# Substitution notebook for a 92-residue minibinder against a STAS domain-containing protein

The target is a STAS domain-containing protein from Anaerolineae; the chain used here may be one domain of it.

Target sequence: MGFEVNWLIPERVIGIEASGTITEADLMWLNDVLYDSMEEQSLHIVYDASAVQKPFLDLERRAQLLPALTDERMGWMVIVNTVSPVLHFLTTSFASKIKRPIAGATNIEEAMATLSHLDATLATSIEDIA

Starting binder sequence: NEAARQLRILLKFIKKALKLMKKPGEEGEAAKEEAKLAIKAFIHLYKKYFDKDDEEGKELLKEFRKYRKELVKYFPEFEEEIEELFEEFEEN

Here is the predicted structure of the unmutated complex.
């Protein structure tokens, strides 16, 4: 429980899956991962909270524990798979509080397409090399 | 007041979920989970942003009290939290 992270595009787009109960320790761990993942180019996030049962409700404290999200190297946050209006409201309220540019998508595939339109530098394709 | 706006939105979610959770099947079960989230969020944010002397807070808590019997009936696991909220923030 907590966060599981995977690269969707190495060095450029990180996928974050949240599940179960989200604690302060989980937020601190995620912050370290985000800082360790930052390079010279903007780091975009695809965030899936659909499996969260107990979200971290204190949005001010969440922002204090996640200073990486205000770093100038952070890019867009795309929120996916949100079927809960309450979870969506809490997530977008948090993003608004920290002034993070956000978008919504139905799933990861749509999120990746959205990011490619928002940041043209993601348009590099491995298929083109072959 | 941004906190008050957020709490009014959560009250709308609670009201809607309480109606929908009475439906059979997946729609009712999903609405029950939405109610749990909205109730927890309301209590947490209320305690964080309001005190006994806040008039807007009193109005919000009065609106939340309208659902007290229904909330305790369907969510007995929240009874202590709900009653503590009223004991701490209502005038007696």
């Amino acid at each position: 429980m907590g966060f599981e992270v995977n690269w969707l595009i190495p060095e450029r787009v990180i996928g974050i899956e949240a599940s179960g109960t989200i604690t302060e320790a989980d937020l601190m761990w995620l912050n370290d991962v985000l800082y360790d993942s930052m390079e010279e180019q903007s780091l975009h996030i695809v965030y899936d909270a659909s499996a969260v049962q107990k979200p971290f409700l204190d949005l001010e404290r969440r922002a204090q524990l996640l200073p990486a999200l205000t770093d100038e190297r952070m890019g867009w946050m795309v929120i996916v798979n949100t079927v809960s209006p309450v979870l969506h409201f809490l997530t977008t309220s948090f993003a608004s509080k920290i002034k993070r540019p956000i978008a919504g998508a139905t799933n990861i595939e749509e999120a990746m397409a959205t990011l490619s339109h928002l940041d043209a530098t993601l348009a590099t394709s491995i298929e083109d090399i072959a | 007041n941004e906190a008050a706006r957020q709490l009014r939105i959560l009250l709308k979610f609670i009201k809607k979920a309480l109606k929908l959770m009475k439906k059979p099947g997946e729609e009712g079960e999903a609405a029950k989970e939405e109610a749990k989230l909205a109730i927890k969020a309301f209590i947490h944010l209320y305690k964080k942003y309001f005190d006994k002397d806040d008039e807007e807070g009193k109005e919000l808590l009065k609106e939340f009290r309208k659902y007290r019997k229904e909330l305790v009936k369907y969510f007995p696991e929240f009874e202590e939290e709900i009653e503590e909220l009223f004991e701490e923030f209502e005038e007696n």

Every structure and every binding outcome below is a computational estimate based on predicted interfaces, and none has been measured.

Step 1. The first substitution was Y49L, in helix 2 of the binder. In the starting design, Y49 sat at the edge of the interface and made only slight contact with the target's E60, a residue that the binder's neighbouring K48 also engaged through packing and a salt bridge. The change was predicted to leave binding about the same, so the starting design remained the working design. L49 had no lasting contact with the target, and K48 no longer packed against E60. A plausible reading is that an oily leucine has little to offer beside an acidic residue, while the tyrosine had been contributing little to begin with.

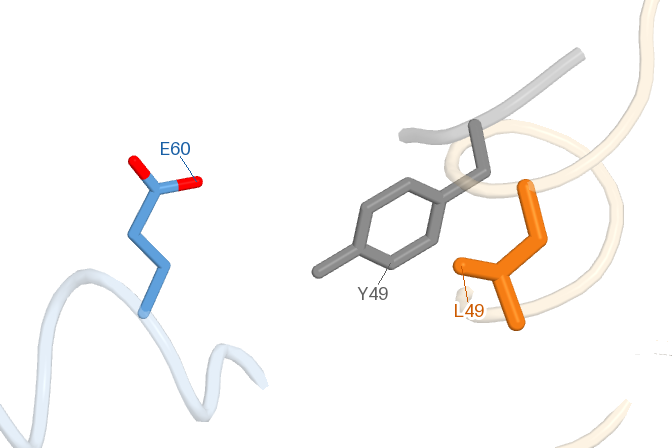
Close-up of Y49L near the target's E60, with the old side chain in gray, the new one in orange and the target's residues in blue. The close-ups each come from a single predicted structure, whose polar contacts are dashed; the discussion ignores those that don't recur across predictions.

Step 2. Two helix 2 substitutions were made together, E34D/A41V. The binder's E34 hydrogen-bonded to the target's S84, packed against S84, P85 and V86, and used its side chain for a second hydrogen bond to the backbone of V86. A41 packed against the target's L90. The pair ranked worse, and the working design was kept. D34 held on to the hydrogen bond with S84 but lost the packing and the bond to V86's backbone, while V41 still packed against L90. Aspartate carries the same charge on a shorter side chain, so lost reach probably explains the missing contacts. How much of the decline belonged to A41V could not be separated.

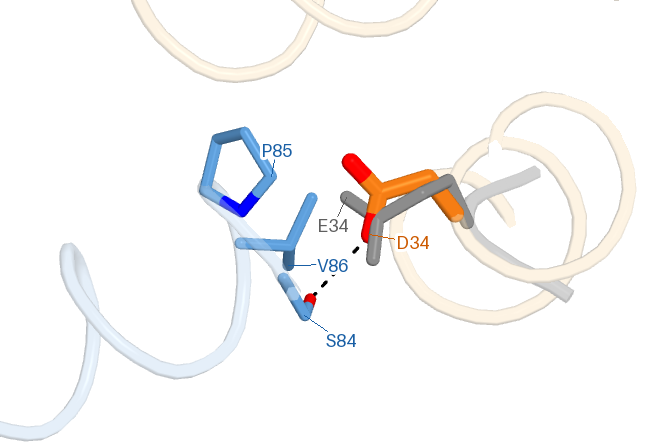
Close-up of E34D with the target's S84, P85 and V86.

Step 3. The next pair was F13L/E34Q. F13, in helix 1 of the binder, packed against the target's P85, V86 and F89; E34 made the S84 and V86 contacts described in step 2. Together the two substitutions were predicted to weaken binding greatly, and neither was carried forward. The model no longer placed the binder reliably on this site, so there were no new contacts to compare. The pair gave up an aromatic ring at one position and a negative charge at the other, and either loss might have mattered; this step alone could not say which.

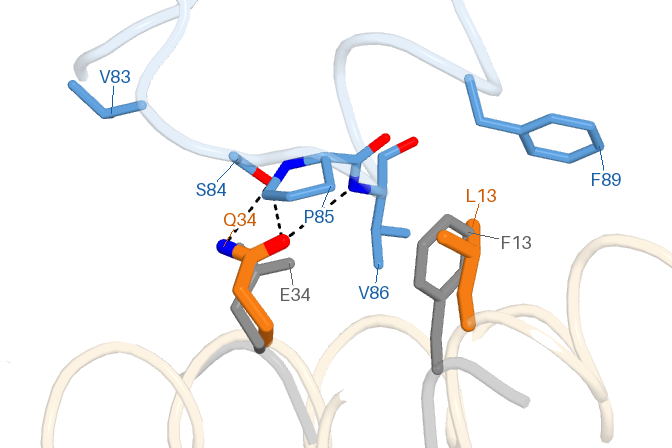
Close-up of F13L and E34Q with the target's V83, S84, P85, V86 and F89.

Step 4. F13R/Y49D was applied to the same working design. The binder's F13 was still packed against P85, V86 and F89 of the target, and Y49 still grazed E60. This variant ranked far worse and was dropped. Its predicted binding position was too uncertain for contacts to be read. The likelier source of trouble is F13R, which would put a positive charge where an aromatic side chain had packed against largely nonpolar residues, although Y49D also placed a negative charge near the acidic E60 and may have added to the loss.

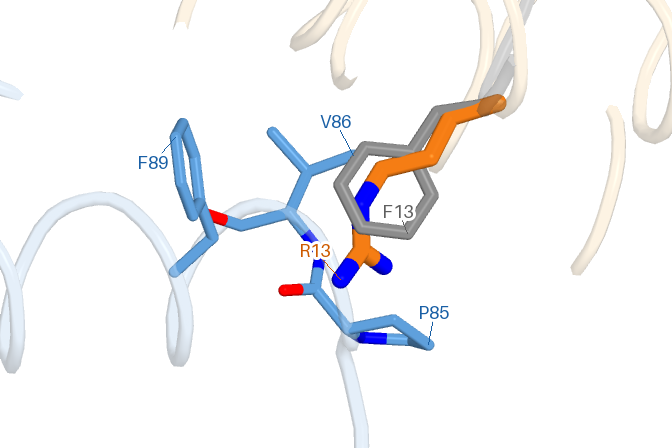
Close-up of F13R, laid onto the earlier design's pose, with the target's P85, V86 and F89.

Step 5. Here E34Y was tried alone. As before, the binder's E34 was joined to the target's S84 by a hydrogen bond, to V86 through that residue's backbone, and to S84, P85 and V86 by packing. With tyrosine in its place, predicted binding weakened severely, and E34 was retained. No dependable arrangement at the interface was predicted for the variant. Because nothing else had changed, the loss belonged to this position. Tyrosine is bulkier and lacks glutamate's charge, and probably could not replace its compact set of polar and packing contacts.

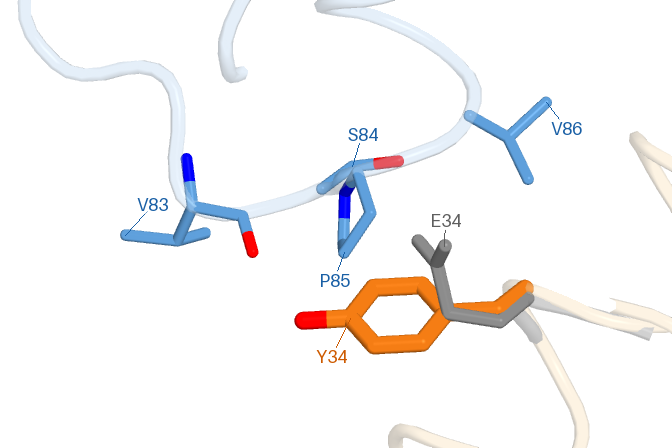
Close-up of E34Y, laid onto the earlier design's pose, with the target's V83, S84, P85 and V86.

Step 6. The same residue was replaced again, this time by lysine: E34K. The contacts at stake were unchanged, namely the hydrogen bonds to S84 and to the backbone of V86, with packing across S84, P85 and V86. This single substitution also ranked far worse, leaving the working design as it was. Once more the binder could not be placed with confidence. Lysine is long and flexible enough to reach, but it reverses the charge, which suggests that length alone does not make a side chain suitable here.

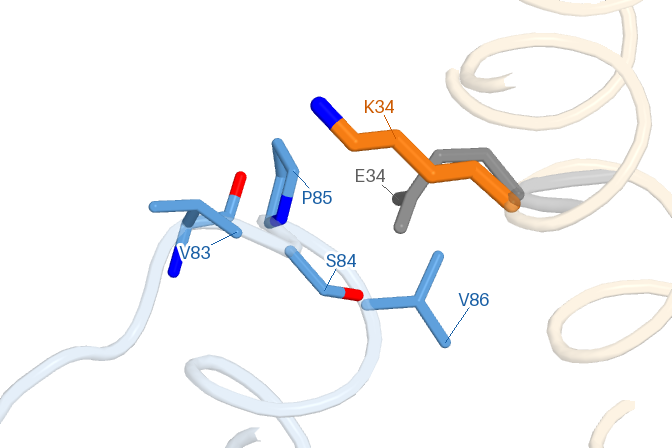
Close-up of E34K, laid onto the earlier design's pose, with the target's V83, S84, P85 and V86.

Step 7. A38I changed a small residue in the middle of helix 2. The binder's A38 made only light contact with the target's V86. Isoleucine at this position was predicted to weaken binding by a large margin, and the alanine stayed. The variant's position on the target became unreliable, so it showed no contacts that could be trusted. Although isoleucine is as nonpolar as its surroundings might seem to favor, it is considerably larger than alanine, and the space between helix 2 and V86 may be too tight for it.

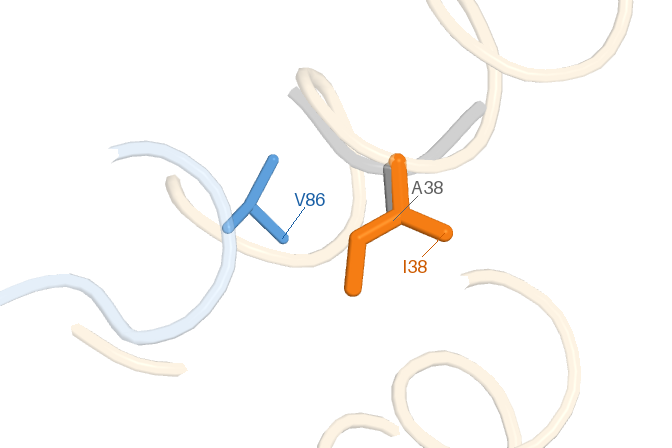
Close-up of A38I with the target's V86.

Step 8. K12R/E34K combined a helix 1 substitution with one already seen in step 6. K12 had no lasting contact with the target, whereas E34 made its usual contacts with S84, P85 and V86. The combination ranked far worse, and the working design did not change. No trustworthy pose emerged. Since E34K had produced a similarly large loss by itself, it was enough to account for this result. K12R kept the positive charge at a position away from the contacts, and its own effect remained unknown.

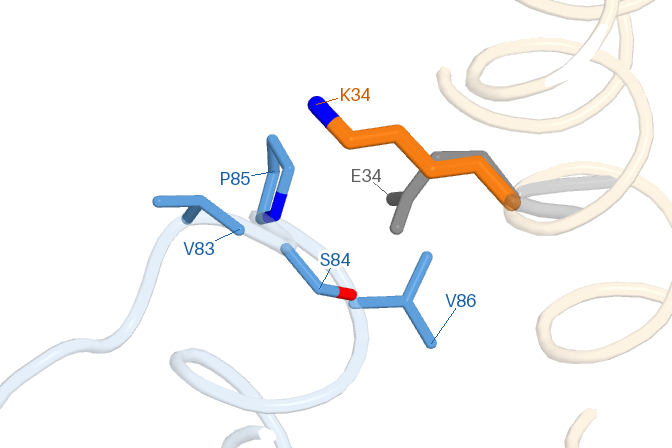
Close-up of E34K, laid onto the earlier design's pose, with the target's V83, S84, P85 and V86.

Step 9. Two neighbouring helix 1 positions were changed together, Q6I/I9T. Both Q6 and I9 of the binder packed against the target's F89. The double substitution ranked better and became the new working design. I6 kept its packing on F89 and added S93, while T9 still packed against F89. Exchanging a polar glutamine for a nonpolar isoleucine beside an aromatic ring is a reasonable source of the gain, but the two changes were never tested apart, so the credit stays with the pair.

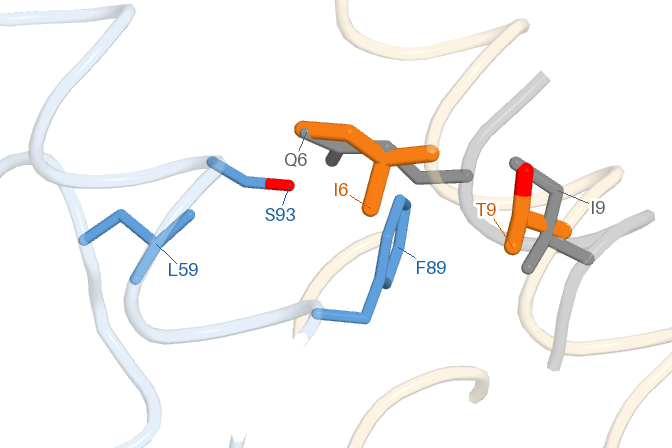
Close-up of Q6I and I9T with the target's L59, F89 and S93.

Step 10. F13L/E34G was built on the new working design, which carried I6 and T9. F13 still packed against the target's P85, V86 and F89, and E34 still hydrogen-bonded to S84 and to V86's backbone while packing against both residues. The pair was predicted to weaken binding greatly and was not kept. The binder again lost a dependable placement. Glycine has no side chain with which to make any of E34's contacts, which probably contributed heavily, though F13L came with it and its share was not isolated.

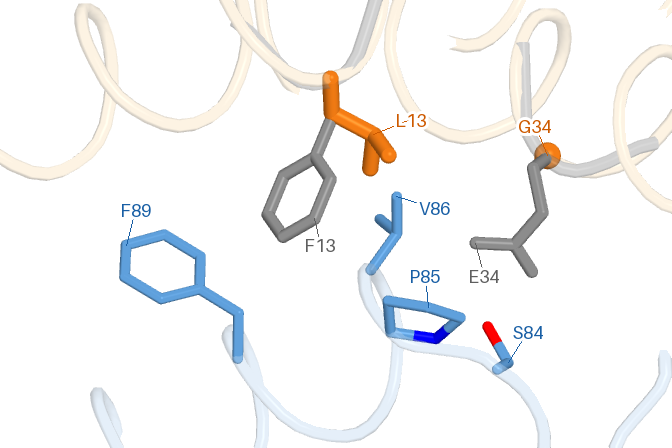
Close-up of F13L and E34G, laid onto the earlier design's pose, with the target's S84, P85, V86 and F89.

Step 11. L45F was a single substitution in helix 2. L45 of the binder only brushed the target's L57 and L90. With phenylalanine there, the design ranked better, and F45 was carried forward. The new side chain packed firmly against L59 and L90, while A38 lost its packing on V86. The larger aromatic surface probably filled more of the space beside these leucines, and the benefit seems to have outweighed the small contact given up at A38.

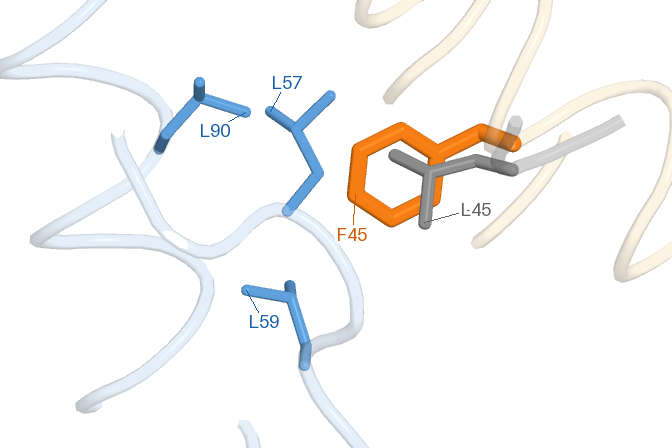
Close-up of L45F with the target's L57, L59 and L90.

Step 12. F13A/F45L shortened one side chain in each helix, the second change restoring the original leucine. The binder's F13 packed against P85, V86 and F89, and F45 against L59 and L90. The double substitution ranked worse, so both phenylalanines remained. A13 kept only a faint touch on V86, and L45 returned to slight contact with L57 and L90. Less nonpolar surface at both places fits the decline. Step 11 had already shown an advantage for F45 over L45, but the extra cost of F13A could not be measured from this pair.

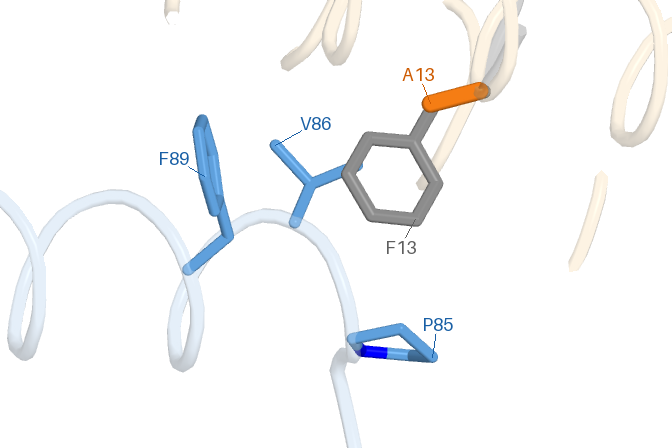
Close-up of F13A with the target's P85, V86 and F89.

Step 13. L37I/F45D altered two helix 2 positions. L37 packed against the target's P55, V86 and L87; F45 packed against L59 and L90. This pair ranked far worse, and the working design was left intact. I37 retained only V86, D45 did no more than brush L57, and A38 regained packing on V86. A charged aspartate is a poor match for the leucines that F45 had covered, which may explain much of the loss, but the narrower contact of I37 could have contributed as well.

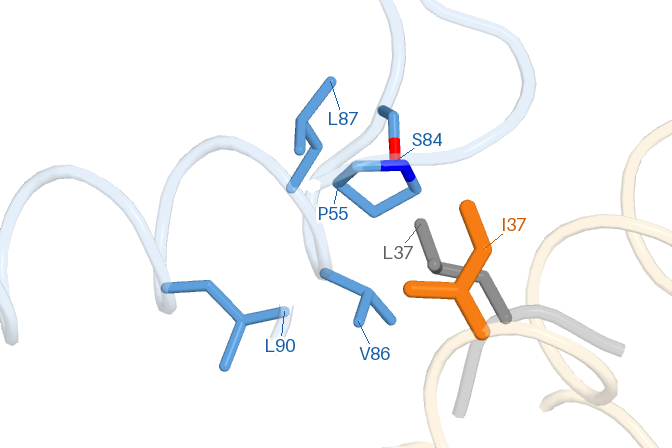
Close-up of L37I with the target's P55, S84, V86, L87 and L90.

Step 14. E34H/L37E changed two residues one helical turn apart. E34 held S84 and the backbone of V86 by hydrogen bonds and packed against S84, P85 and V86, while L37 packed against P55, V86 and L87. Predicted binding fell sharply, and neither substitution was adopted. The model gave no reliable position for the variant. Putting a charged glutamate in place of L37 would be expected to disfavor its mostly nonpolar contacts, and E34H removed the established glutamate at the same time, so the loss could not be divided between them.

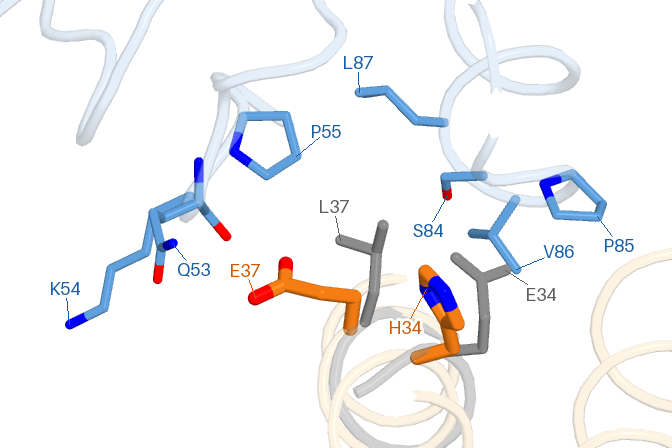
Close-up of E34H and L37E, laid onto the earlier design's pose, with the target's Q53, K54, P55, S84, P85, V86 and L87.

Step 15. H44F/Y49H was made near the end of helix 2. H44 of the binder packed against the target's L57 and D58, and Y49 touched E60 lightly. The pair was predicted to strengthen binding and replaced the previous working design. The listed contacts hardly moved: F44 packed against the same L57 and D58, and H49 still only touched E60. The contacts therefore do not explain the gain clearly. Better nonpolar packing by F44 against L57 is possible, but the two substitutions were not separated.

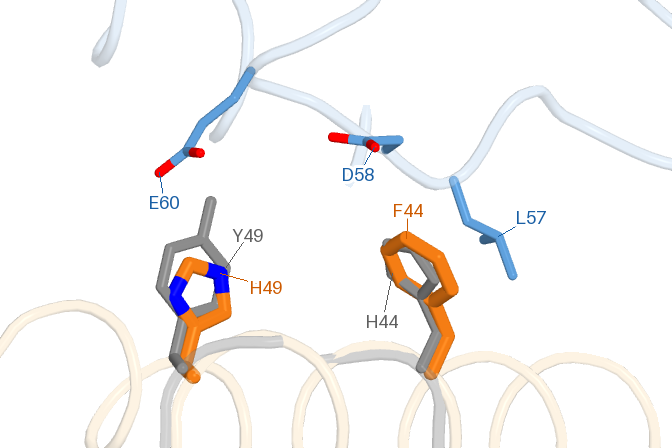
Close-up of H44F and Y49H with the target's L57, D58 and E60.

Step 16. A41Q was tested on the design that now included F44 and H49. In it, the binder's A41 made only slight contact with the target's L57. Glutamine ranked worse, and A41 was kept. Q41 actually gained contacts, with a side-chain hydrogen bond to the backbone of L57 and packing against L57 and L90, but F45 lost its packing on L90. The larger, polar side chain may have taken over space that F45 used better, so the added hydrogen bond did not pay for the disturbance.

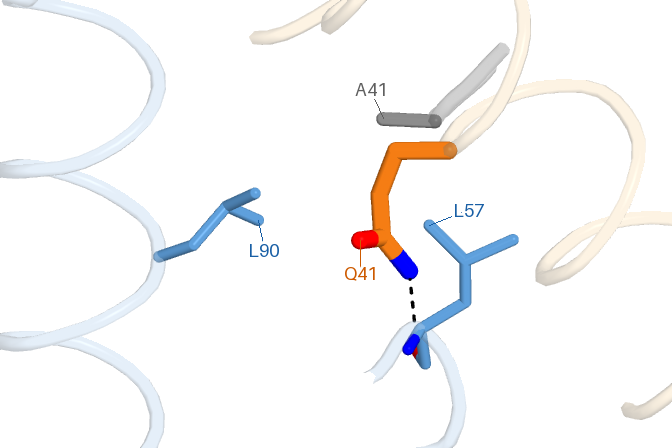
Close-up of A41Q with the target's L57 and L90.

The best design overall was the one reached at step 15, carrying Q6I, I9T, H44F, L45F and Y49H. It ranked far better than the starting design, with a confidently predicted interface.

Final binder sequence: NEAARILRTLLKFIKKALKLMKKPGEEGEAAKEEAKLAIKAFIFFYKKHFDKDDEEGKELLKEFRKYRKELVKYFPEFEEEIEELFEEFEEN

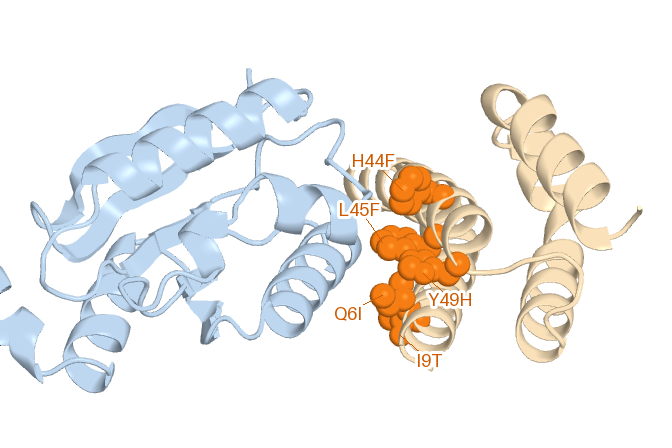
The whole final complex, with the target in pale blue, the binder in pale orange and the side chains that differ from the start shown as orange spheres.

The predictions favor a binder that lays two helices across this target, with nonpolar side chains around one well-placed acid. In helix 1, positions 6, 9, 10 and 13 gather around the target's F89. I6 and T9 were favored as a pair, and F13 also reaches P85 and V86; every variant that replaced F13 did worse, though always alongside another change. In helix 2, position 34 calls for glutamate. Tyrosine and lysine failed there on their own, and aspartate, glutamine, glycine and histidine all appeared in losing combinations. L37 suits P55, V86 and L87, with the caution that its replacements were also tested only in pairs. F45 is the clearest single gain, covering L59 and L90, and F44 was favored together with H49. K48 was never varied, but its salt bridges with D58 and E60 make a positive charge there sensible to keep. The main things to avoid are bulk at A38, glutamine at A41, and loss or reversal of the charge at E34. Charged residues at positions 13, 37 and 45 also look unwise, although each was seen only in combination.